Researcher: The target is lysozyme.
Target sequence: MSQIAKMLRVDEGFKSVPYRDTEGYPTIGIGQRIGPKNALMTNYTLTISQPVADLWMQDIALDYMNKIQSDSRISAALTKCNDARRDALLDMAYQLGVSGLSGFRNTLVLISNGDFAKASAEMLNSLWARQTPQRAKRLSETIRLGDYSAYEKMW
Starting binder sequence: MKTITYYDENGKKYTFDKNGIRIEKKETKDYYEYTIIKGDNKLRVIADKKKYAPYAKRLALVFFYKIAAGEIDINSITIKFLR

Here is the predicted structure of the unmutated complex.
């Protein structure tokens, strides 16, 4: 059973009111940018509840699932993934984009061969892991173990 | 699936119903217009095309999902995201 909306809520956070992300973009809910960089935050008076954000995230994740299944490298890796490992790849695609995830060529080859321990180690040898170390740790453990144990205490 | 049930971490039940809700895009010279339609009622989101091109649909989707969750009772309302 997919847990992608809960995982993304942990990894992206949730805010019911508009805020600036670390790059200066107006953002709401589970990491959804809603305006141009450095826009006046007084322009944004909308709110979103957590149940609405979670429902929207489920639809976003379904769209990402379709996109990553169309990428040849990610699709090859997906053939070896259970629900937890698939959700880890979806989480990465949400953060990095489909092209960003597709660029993890060594990781994706290792996953497609079922070599999850080496894939997990390879994920941590990246700029991505240096920029977001706690997220990379949770996602690499999800790939290594094939379960949600890295997230369950945070739900 | 047009009707979805969500349970939050406290077990509180939410029912989301997308049935009978449409979203339509209209483009003018300067704006994107997204109209969320439920029966005879409309909520219109207007966004500056140049500033909001990559964000206009997301802004409209916030209101679409709020309507689907019953958090907004729509009437003929216009919401603007301008410069």
């Amino acid at each position: 059973m997919s847990q992608i909306a809960k995982m993304l809520r942990v990894d992206e956070g949730f805010k019911s009111v508009p805020y600036r992300d670390t790059e200066g973009y107006p953002t709401i809910g589970i990491g959804q940018r809603i305006g141009p960089k450095n826009a006046l935050m007084t322009n944004y008076t909308l709110t979103i509840s957590q149940p609405v954000a979670d429902l929207w995230m489920q639809d976003i994740a379904l769209d990402y699932m379709n996109k990553i299944q169309s990428d040849s490298r990610i699709s090859a890796a997906l053939t070896k993934c259970n629900d937890a490992r698939r959700d880890a790849l979806l989480d990465m695609a949400y953060q990095l984009g489909v092209s960003g995830l597709s660029g993890f060529r060594n990781t994706l080859v290792l996953i497609s061969n079922g070599d999850f321990a080496k894939a997990s180690a390879e994920m941590l040898n990246s700029l991505w892991a240096r920029q977001t170390p706690q997220r990379a740790k949770r996602l690499s453990e999800t790939i290594r173990l094939g379960d949600y144990s890295a997230y369950e205490k945070m739900w | 699936m047009k009707t979805i049930t969500y349970y939050d971490e406290n077990g509180k039940k939410y029912t989301f119903d997308k049935n009978g809700i449409r979203i339509e895009k209209k483009e003018t010279k300067d704006y994107y217009e997204y109209t969320i339609i439920k029966g005879d009622n409309k909520l219109r989101v207007i966004a500056d095309k140049k500033k909001y091109a990559p964000y206009a649909k997301r802004l409209a989707l916030v209101f679409f999902y709020k309507i689907a969750a019953g958090e907004i009772d729509i009437n003929s309302i216009t919401i603007k995201f301008l410069r």

Modeller: Every structure here is a prediction, and so is every verdict on binding; nothing has been measured.

Researcher: The starting design is the first reference. Take Y52I/L61F/E71T. In the binder, loop residue Tyr52 touches target Pro36 and Tyr44, helix residue Leu61 lies against target Trp56, and loop residue Glu71 hydrogen-bonds to target Ser49 and touches target Val52. What happens?

Modeller: Predicted affinity decreases sharply, so the reference stays as it is. The model no longer places the binder reliably, which leaves no new contacts to read. One likely factor is the loss of Tyr52's aromatic ring beside target Tyr44, but the three mutations can't be separated.

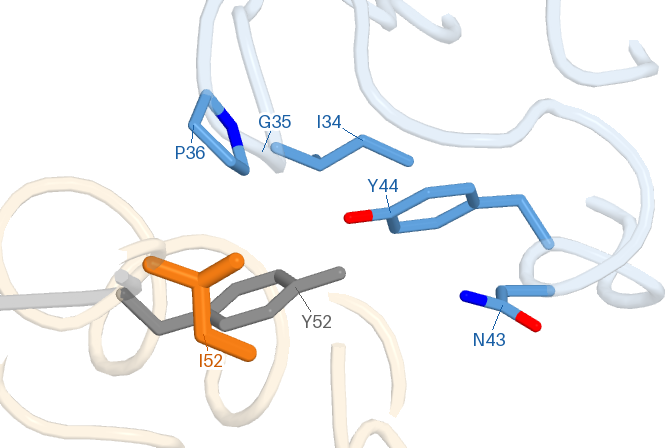
Y52I, with the old side chain in gray, the new one in orange and target residues Ile34, Gly35, Pro36, Asn43 and Tyr44 in blue. Here and below, any dashes link polar atoms that lie close in one sampled model; the text counts only contacts that most of the models share.

Researcher: Next is F16W/E71M. Binder Phe16, on a strand, packs against target Pro51, Val52 and Leu55. Glu71 has the Ser49 and Val52 contacts already described. Does a larger ring help, and can Met replace the acid?

Modeller: The pair is predicted to bind much worse. Neither new side chain has a trustworthy position. Met carries no charge and is a poor stand-in for an acid that bonds to a serine, which may contribute, though Trp16 could be equally to blame.

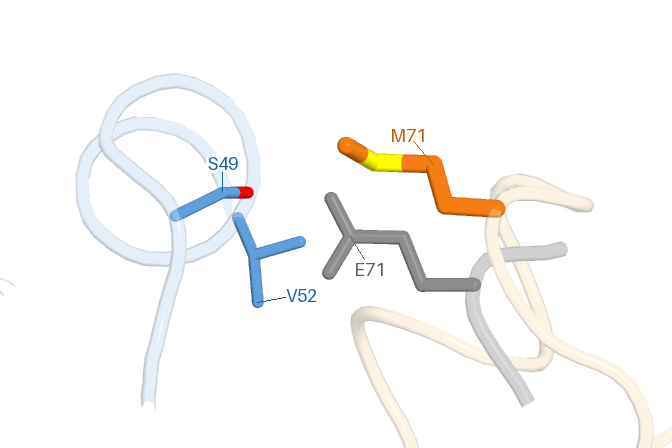
E71M, laid onto the reference's pose, near target Ser49 and Val52.

Researcher: Y65Q/A69V changes two positions on the binder's helix. Tyr65 packs on target Leu55, Trp56 and Asp59 and also hydrogen-bonds to Asp59. Ala69 only grazes target Val52.

Modeller: Again there is a large drop in predicted affinity, and the contacts can't be resolved. Gln is polar like Tyr's hydroxyl but has no ring to lay against target Trp56, a plausible cause. The part played by Val69 is unknown.

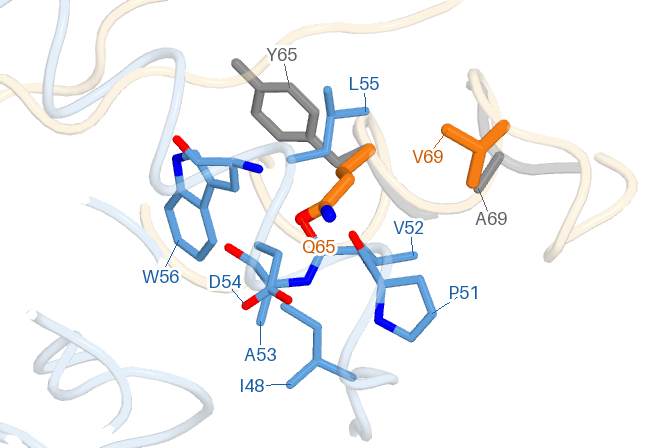
Y65Q and A69V, laid onto the reference's pose, near target Ile48, Pro51, Val52, Ala53, Asp54, Leu55 and Trp56.

Researcher: Now Y55H/R58F/Y65L. Loop residue Tyr55 sits among target Tyr25, Arg33, Ile34, Gly35 and Pro36. Arg58, on the helix, uses its side chain to hydrogen-bond to the backbone of target Arg33 and also packs on target Trp56. Tyr65 has its Leu55, Trp56 and Asp59 contacts.

Modeller: This triple mutant is predicted to bind far worse than the reference, with no dependable placement at any of the three positions. Leu65 can't hydrogen-bond to target Asp59 and Phe58 has no charge, so polar interactions are probably lost at both, but the step doesn't show which change matters most.

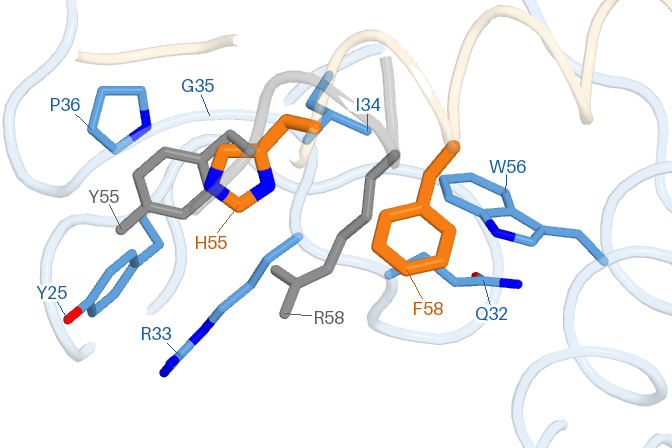
Y55H and R58F near target Tyr25, Gln32, Arg33, Ile34, Gly35, Pro36 and Trp56.

Researcher: What about R58Y/E71T? Arg58 bridges target Arg33's backbone and Trp56, while Glu71 holds target Ser49. Tyr and Thr both keep some polarity.

Modeller: That isn't enough: predicted affinity falls by a large margin, and the interface can't be read with confidence. Both mutations remove a charge, positive at 58 and negative at 71, which may be what hurts. Either could be responsible.

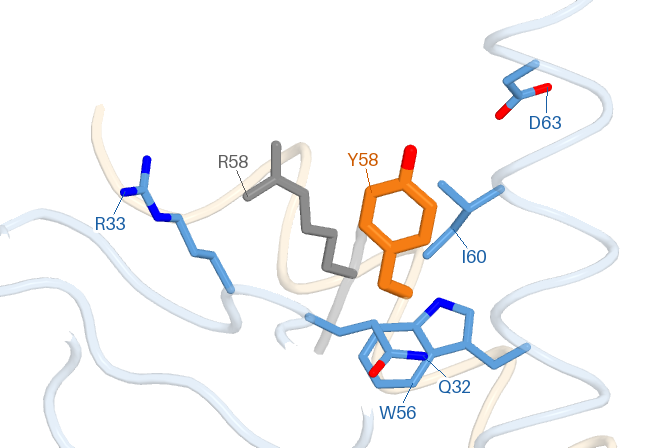
R58Y near target Gln32, Arg33, Trp56, Ile60 and Asp63.

Researcher: F16W/Y65W/K66R puts in two Trp residues and swaps one positive charge for another. Phe16 touches target Pro51, Val52 and Leu55; Tyr65 packs on target Leu55, Trp56 and Asp59 with a hydrogen bond to Asp59; and Lys66, on the helix, hydrogen-bonds through its side chain to the backbone of target Thr47.

Modeller: The triple mutant is predicted to bind worse, though not drastically so, and this time the contacts are visible. Trp16 keeps only target Leu55. Trp65 still packs on target Trp56 and Asp59 but loses Leu55 and the hydrogen bond. Arg66 keeps the bond to Thr47's backbone and packs on that residue too. The likely cost lies in the contacts lost at 16 and 65, which the step can't divide.

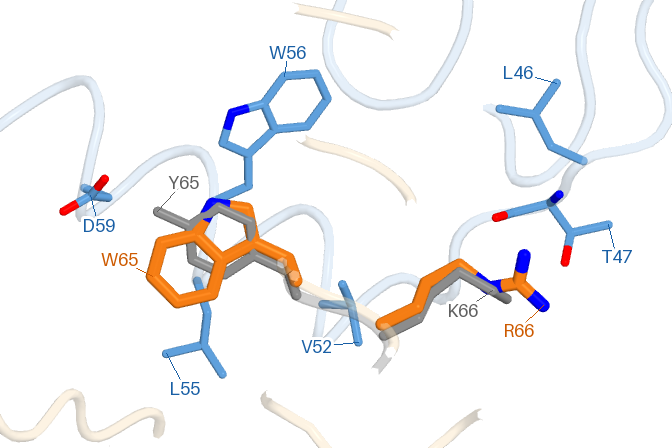
Y65W and K66R near target Leu46, Thr47, Val52, Leu55, Trp56 and Asp59.

Researcher: Consider Y6N/K51E/Y55G. Tyr6, on a strand, packs on target Pro51 and Asp54 and hydrogen-bonds to Asp54. Lys51, in a loop, just brushes target Pro36. Tyr55 fills its place around target Arg33 to Pro36.

Modeller: Predicted affinity drops heavily, and the binder has no reliable pose. Two aromatic rings disappear at once, and Gly55 has no side chain at all to cover those target residues. That probably matters, but the charge reversal at 51 is mixed in.

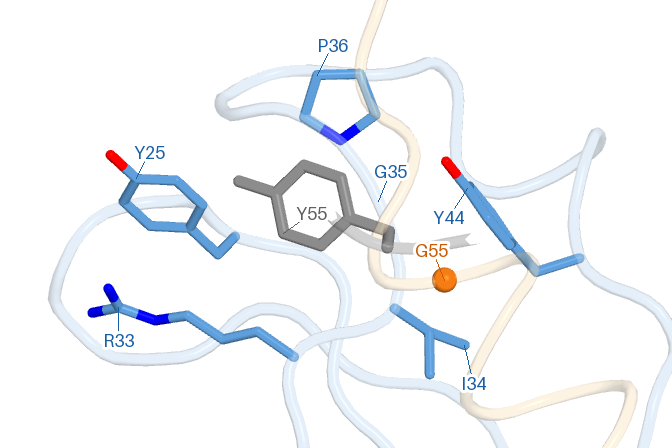
Y55G, laid onto the reference's pose, near target Tyr25, Arg33, Ile34, Gly35, Pro36 and Tyr44.

Researcher: I4V/Y14F/Y65L looks milder. Ile4 packs on target Leu55 and Tyr14 on target Pro51, both from strands. Tyr65 covers target Leu55 and Trp56 and bonds to Asp59.

Modeller: Even so, it is predicted to bind much worse, and none of the new side chains can be placed with confidence. I4V and Y14F are small changes, whereas Leu65 lacks both the ring and the hydroxyl, so position 65 is a reasonable suspect, not a proven one.

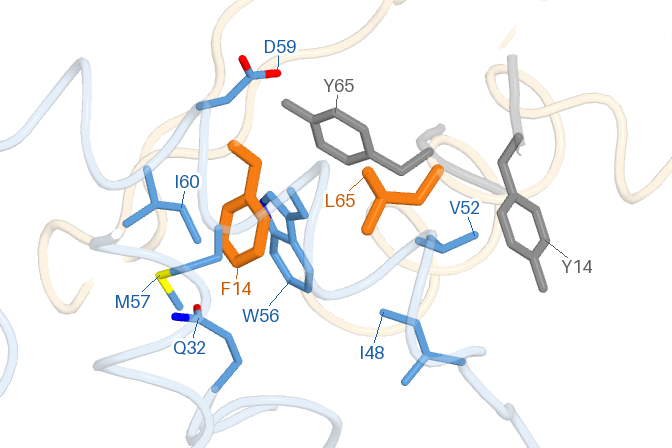
Y65L and Y14F, laid onto the reference's pose, near target Gln32, Ile48, Val52, Trp56, Met57, Asp59 and Ile60.

Researcher: Y14R/Y55H/Y65V replaces three tyrosines together: Tyr14 on target Pro51, Tyr55 over target Arg33 to Pro36, and Tyr65 at target Leu55, Trp56 and Asp59.

Modeller: The result is another large decrease in predicted affinity, without a usable picture of the contacts. Arg14 sets a charge where a ring met a proline, and Val65 can't hydrogen-bond to target Asp59. Either could contribute, as could His55.

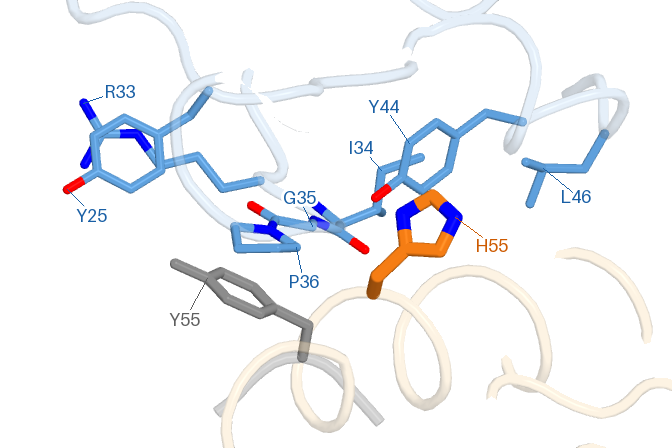
Y55H, laid onto the reference's pose, near target Tyr25, Arg33, Ile34, Gly35, Pro36, Tyr44 and Leu46.

Researcher: V62L/F63Y works on the helix. Val62 packs on target Leu46 and Trp56, and Phe63 packs on target Leu46.

Modeller: Here predicted affinity increases, and both mutations carry forward into a new reference. Leu62 keeps its old contacts and adds target Ile48; Tyr63 stays on Leu46. Elsewhere, binder Tyr55 now hydrogen-bonds to the backbone of target Gly35, and the backbone of binder Arg83 bonds to target Asn43, while Leu61 loses target Trp56. Leu's greater nonpolar size probably helps at 62, but F63Y came with it and the credit is shared.

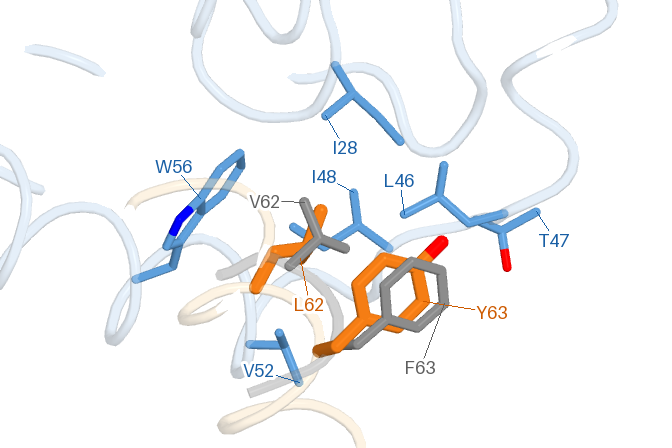
V62L and F63Y near target Ile28, Leu46, Thr47, Ile48, Val52 and Trp56.

Researcher: From that reference, L59E/Y65N/E71Q. Helix residue Leu59 now packs on target Ile34, Tyr65 keeps its contacts with Leu55, Trp56 and Asp59, and Glu71 hydrogen-bonds to target Ser49.

Modeller: The mutant is predicted to bind far worse, and its contacts are too uncertain to describe. Glu59 would put a charge against a nonpolar isoleucine, a likely penalty. Asn65 and Gln71 also give up a ring and a charge, so no single cause stands out.

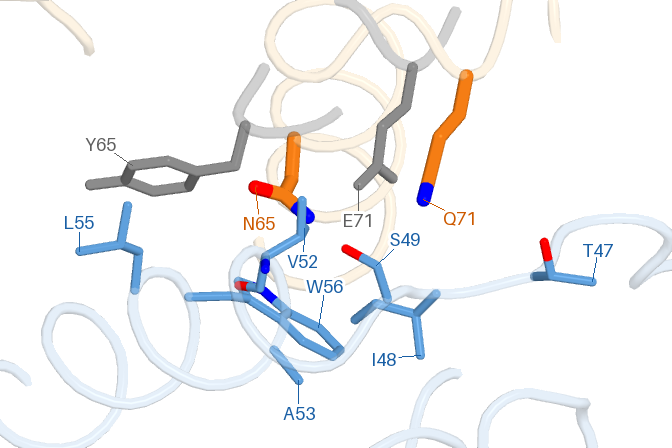
Y65N and E71Q, laid onto the reference's pose, near target Thr47, Ile48, Ser49, Val52, Ala53, Leu55 and Trp56.

Researcher: F16W/L62E/E71H tests Trp16 again. Phe16 sits on target Pro51, Val52 and Leu55, Leu62 on target Leu46, Ile48 and Trp56, and Glu71 bonds to Ser49.

Modeller: Predicted affinity collapses, and the model settles on no firm arrangement. An acid at 62 is badly matched to such a nonpolar patch, which is the plainest explanation. The other two mutations may add to the damage.

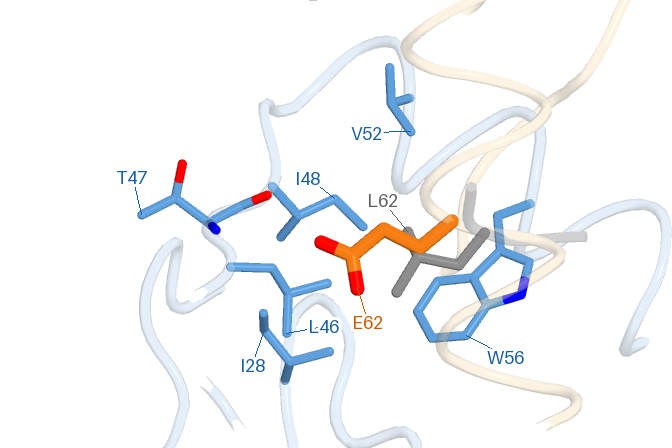
L62E, laid onto the reference's pose, near target Ile28, Leu46, Thr47, Ile48, Val52 and Trp56.

Researcher: K66E/F81M reverses a charge on the helix and removes a ring from a strand. Lys66's side chain bonds to the backbone of target Thr47 and packs on target Val52; Phe81 packs on target Tyr44.

Modeller: It is predicted to bind much worse, although the interface can still be seen. Glu66 stays on Val52 but bonds to the backbone of target Ser49 instead, and Met81 has no lasting contact with the target. Binder Leu59 gains target Leu46, while Tyr52 loses Gly35 and its hydrogen bond to Tyr44, and Glu71 loses its bond to Ser49. The missing ring at 81 may weaken the area around Tyr44, but K66E can't be ruled out as the main cause.

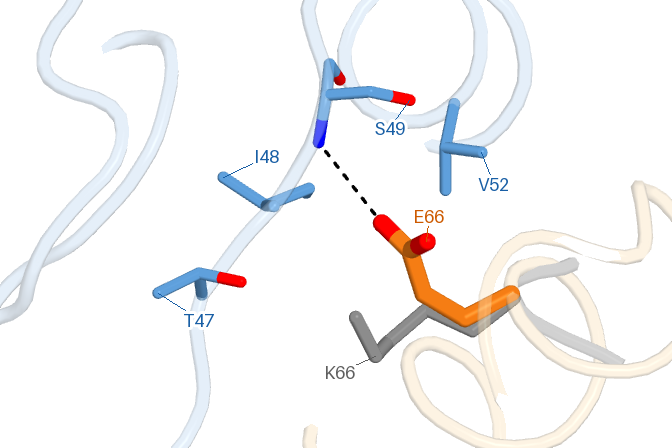
K66E near target Thr47, Ile48, Ser49 and Val52.

Researcher: Y14F/Y55F/Y65R keeps two of three rings. Tyr14 packs on target Pro51; Tyr55 packs on target Arg33, Ile34, Gly35 and Pro36 and bonds to Gly35's backbone; Tyr65 bonds to Asp59 and packs around it.

Modeller: Predicted affinity again decreases greatly, with no readable contacts. Phe55 can't make the hydrogen bond to Gly35. Arg65 might have been expected to suit the acidic Asp59, yet charge alone doesn't rescue the design; the lost ring may be why.

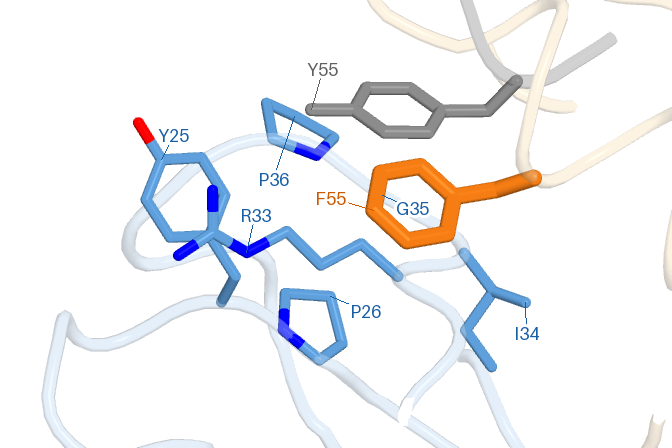
Y55F, laid onto the reference's pose, near target Tyr25, Pro26, Arg33, Ile34, Gly35 and Pro36.

Researcher: And F16W/Y52S/L62W? Phe16 covers target Pro51, Val52 and Leu55. Tyr52 packs on target Gly35 and Pro36 and hydrogen-bonds to Tyr44. Leu62 touches target Leu46, Ile48 and Trp56.

Modeller: This one is predicted to bind far worse too, and the new side chains have no settled positions. Ser52 is too small to replace a tyrosine's packing, and Trp62 may be too bulky for a place where Leu fits. The step doesn't rank these effects.

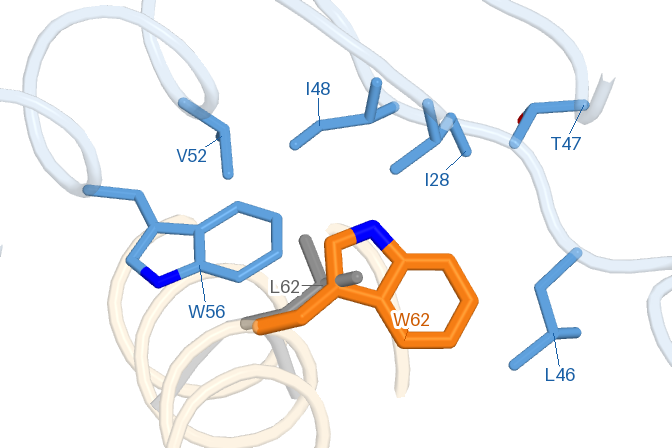
L62W near target Ile28, Leu46, Thr47, Ile48, Val52 and Trp56.

Researcher: Try Y65H/F81Y/R83N. Tyr65 packs on target Leu55, Trp56 and Asp59 and bonds to Asp59, Phe81 packs on target Tyr44, and the backbone of loop residue Arg83 bonds to target Asn43.

Modeller: The triple mutant is predicted to bind better and becomes the reference. His65 still packs on Leu55 and Trp56 and keeps the hydrogen bond to Asp59. Tyr81 stays on Tyr44, Asn83 keeps its backbone bond to Asn43, and Leu61 now touches Asp59. His combines a ring with hydrogen-bonding ability, which probably explains why it is accepted at 65, but which mutation brings the gain is unresolved.

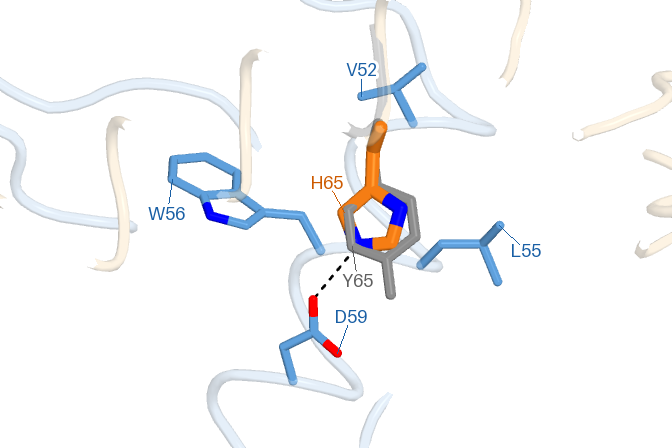
Y65H near target Val52, Leu55, Trp56 and Asp59.

Researcher: With those three in place, Y6F/L61A/L62H. Tyr6 packs on target Pro51 and Asp54 and bonds to Asp54, Leu61 touches target Asp59, and Leu62 lies on target Leu46, Ile48 and Trp56.

Modeller: A severe loss of predicted affinity follows, and the pose is no longer dependable. Phe6 lacks the hydroxyl for a bond to Asp54, and His62 is more polar than its nonpolar surroundings favor. Both are likely costs, with Ala61 an added unknown.

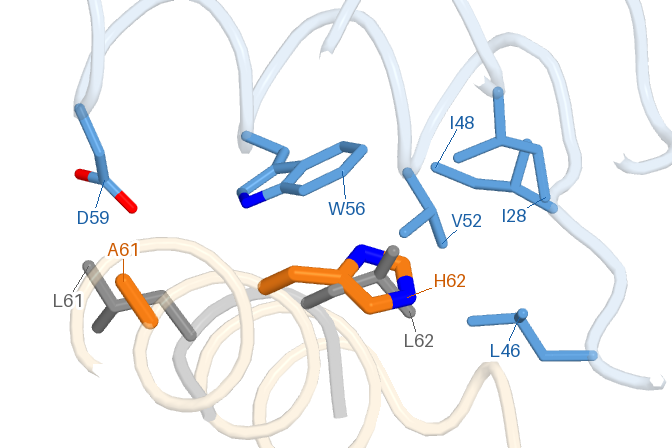
L62H and L61A, laid onto the reference's pose, near target Ile28, Leu46, Ile48, Val52, Trp56 and Asp59.

Researcher: I37S/N75K lies away from the interface. Ile37, on a strand, and Asn75, in a loop, have no lasting contact with the target.

Modeller: The double mutant is nevertheless predicted to bind worse, by a moderate margin. Ser37 and Lys75 make no target contacts either, and binder Arg58 even gains target Ile60. The contacts don't explain this result.

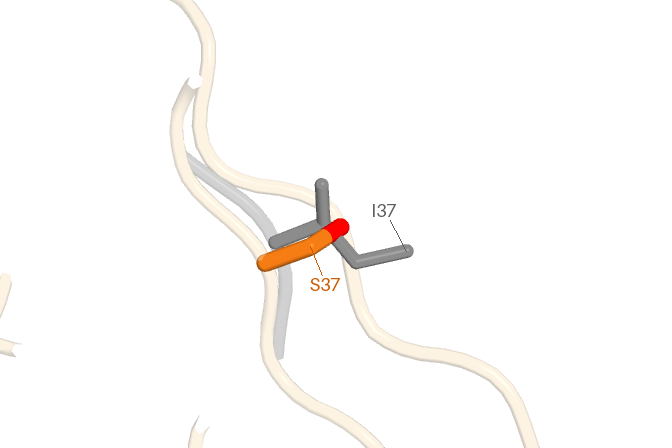
I37S, with no target residue close enough to be drawn.

Researcher: K57R/S76N, then. Lys57, on the helix, barely reaches target Asp63, and loop residue Ser76 is clear of the target.

Modeller: Predicted affinity is essentially unchanged, so the mutations aren't carried forward. Arg57 does form a salt bridge with Asp63, while Asn76 touches nothing on the target. Lys and Arg are both positively charged, which may be why the swap makes so little difference.

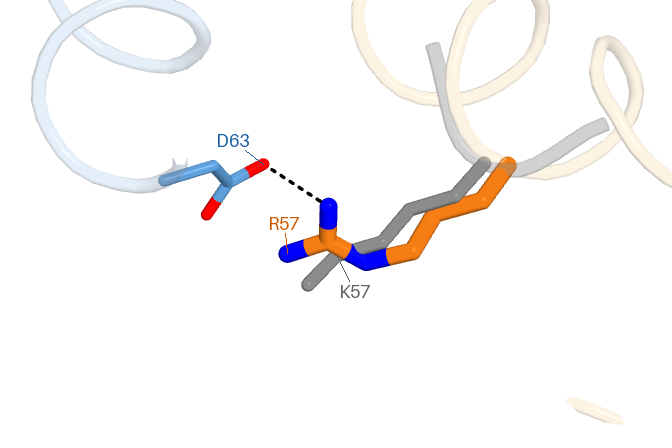
K57R near target Asp63.

Researcher: Which design is best overall, and what does it contain?

Modeller: The best is the reference set by Y65H/F81Y/R83N, which also carries V62L/F63Y. Its predicted affinity is much higher than the starting design's.
Final binder sequence: MKTITYYDENGKKYTFDKNGIRIEKKETKDYYEYTIIKGDNKLRVIADKKKYAPYAKRLALLYFHKIAAGEIDINSITIKYLN

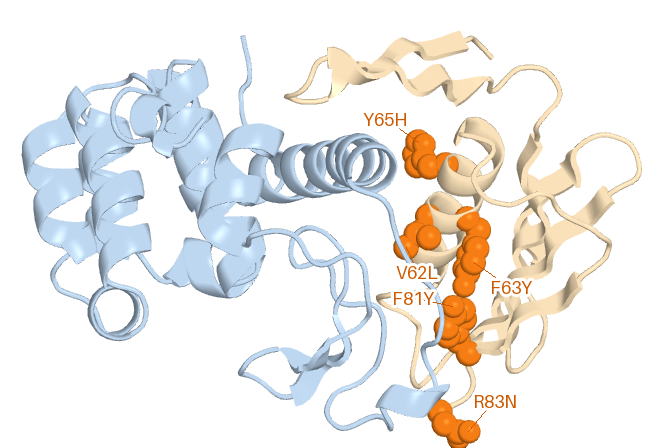
The whole final complex, with the target in pale blue, the binder in pale orange and the side chains that differ from the start as orange spheres.

Researcher: So what does this target want from a binder?

Modeller: The predictions favor a nonpolar helix face with polar contacts around it. At 62, Leu suits target Leu46, Ile48 and Trp56; designs with Glu, His or Trp there all fare much worse. Position 65 seems to need a ring that can also hydrogen-bond to Asp59: Tyr and His serve, while designs with Trp, Gln, Asn, Leu, Val or Arg lose ground.

Around the helix, the predictions favor keeping Tyr at 6, 14, 52 and 55, and Phe at 16, where every design with Trp does worse. An aromatic residue at 81 looks useful beside target Tyr44. They also favor Arg at 58, Glu at 71 and a positive charge at 66, though Arg66 appears only in a design that is predicted to bind worse.

What to avoid is a charge against the nonpolar patch, or the loss of a ring or hydrogen bond. These remain leanings, since every step combines mutations and none isolates a single position. Nor is contact everything: a new salt bridge at 57 brings no predicted gain, and changes away from the interface can still come at a predicted cost.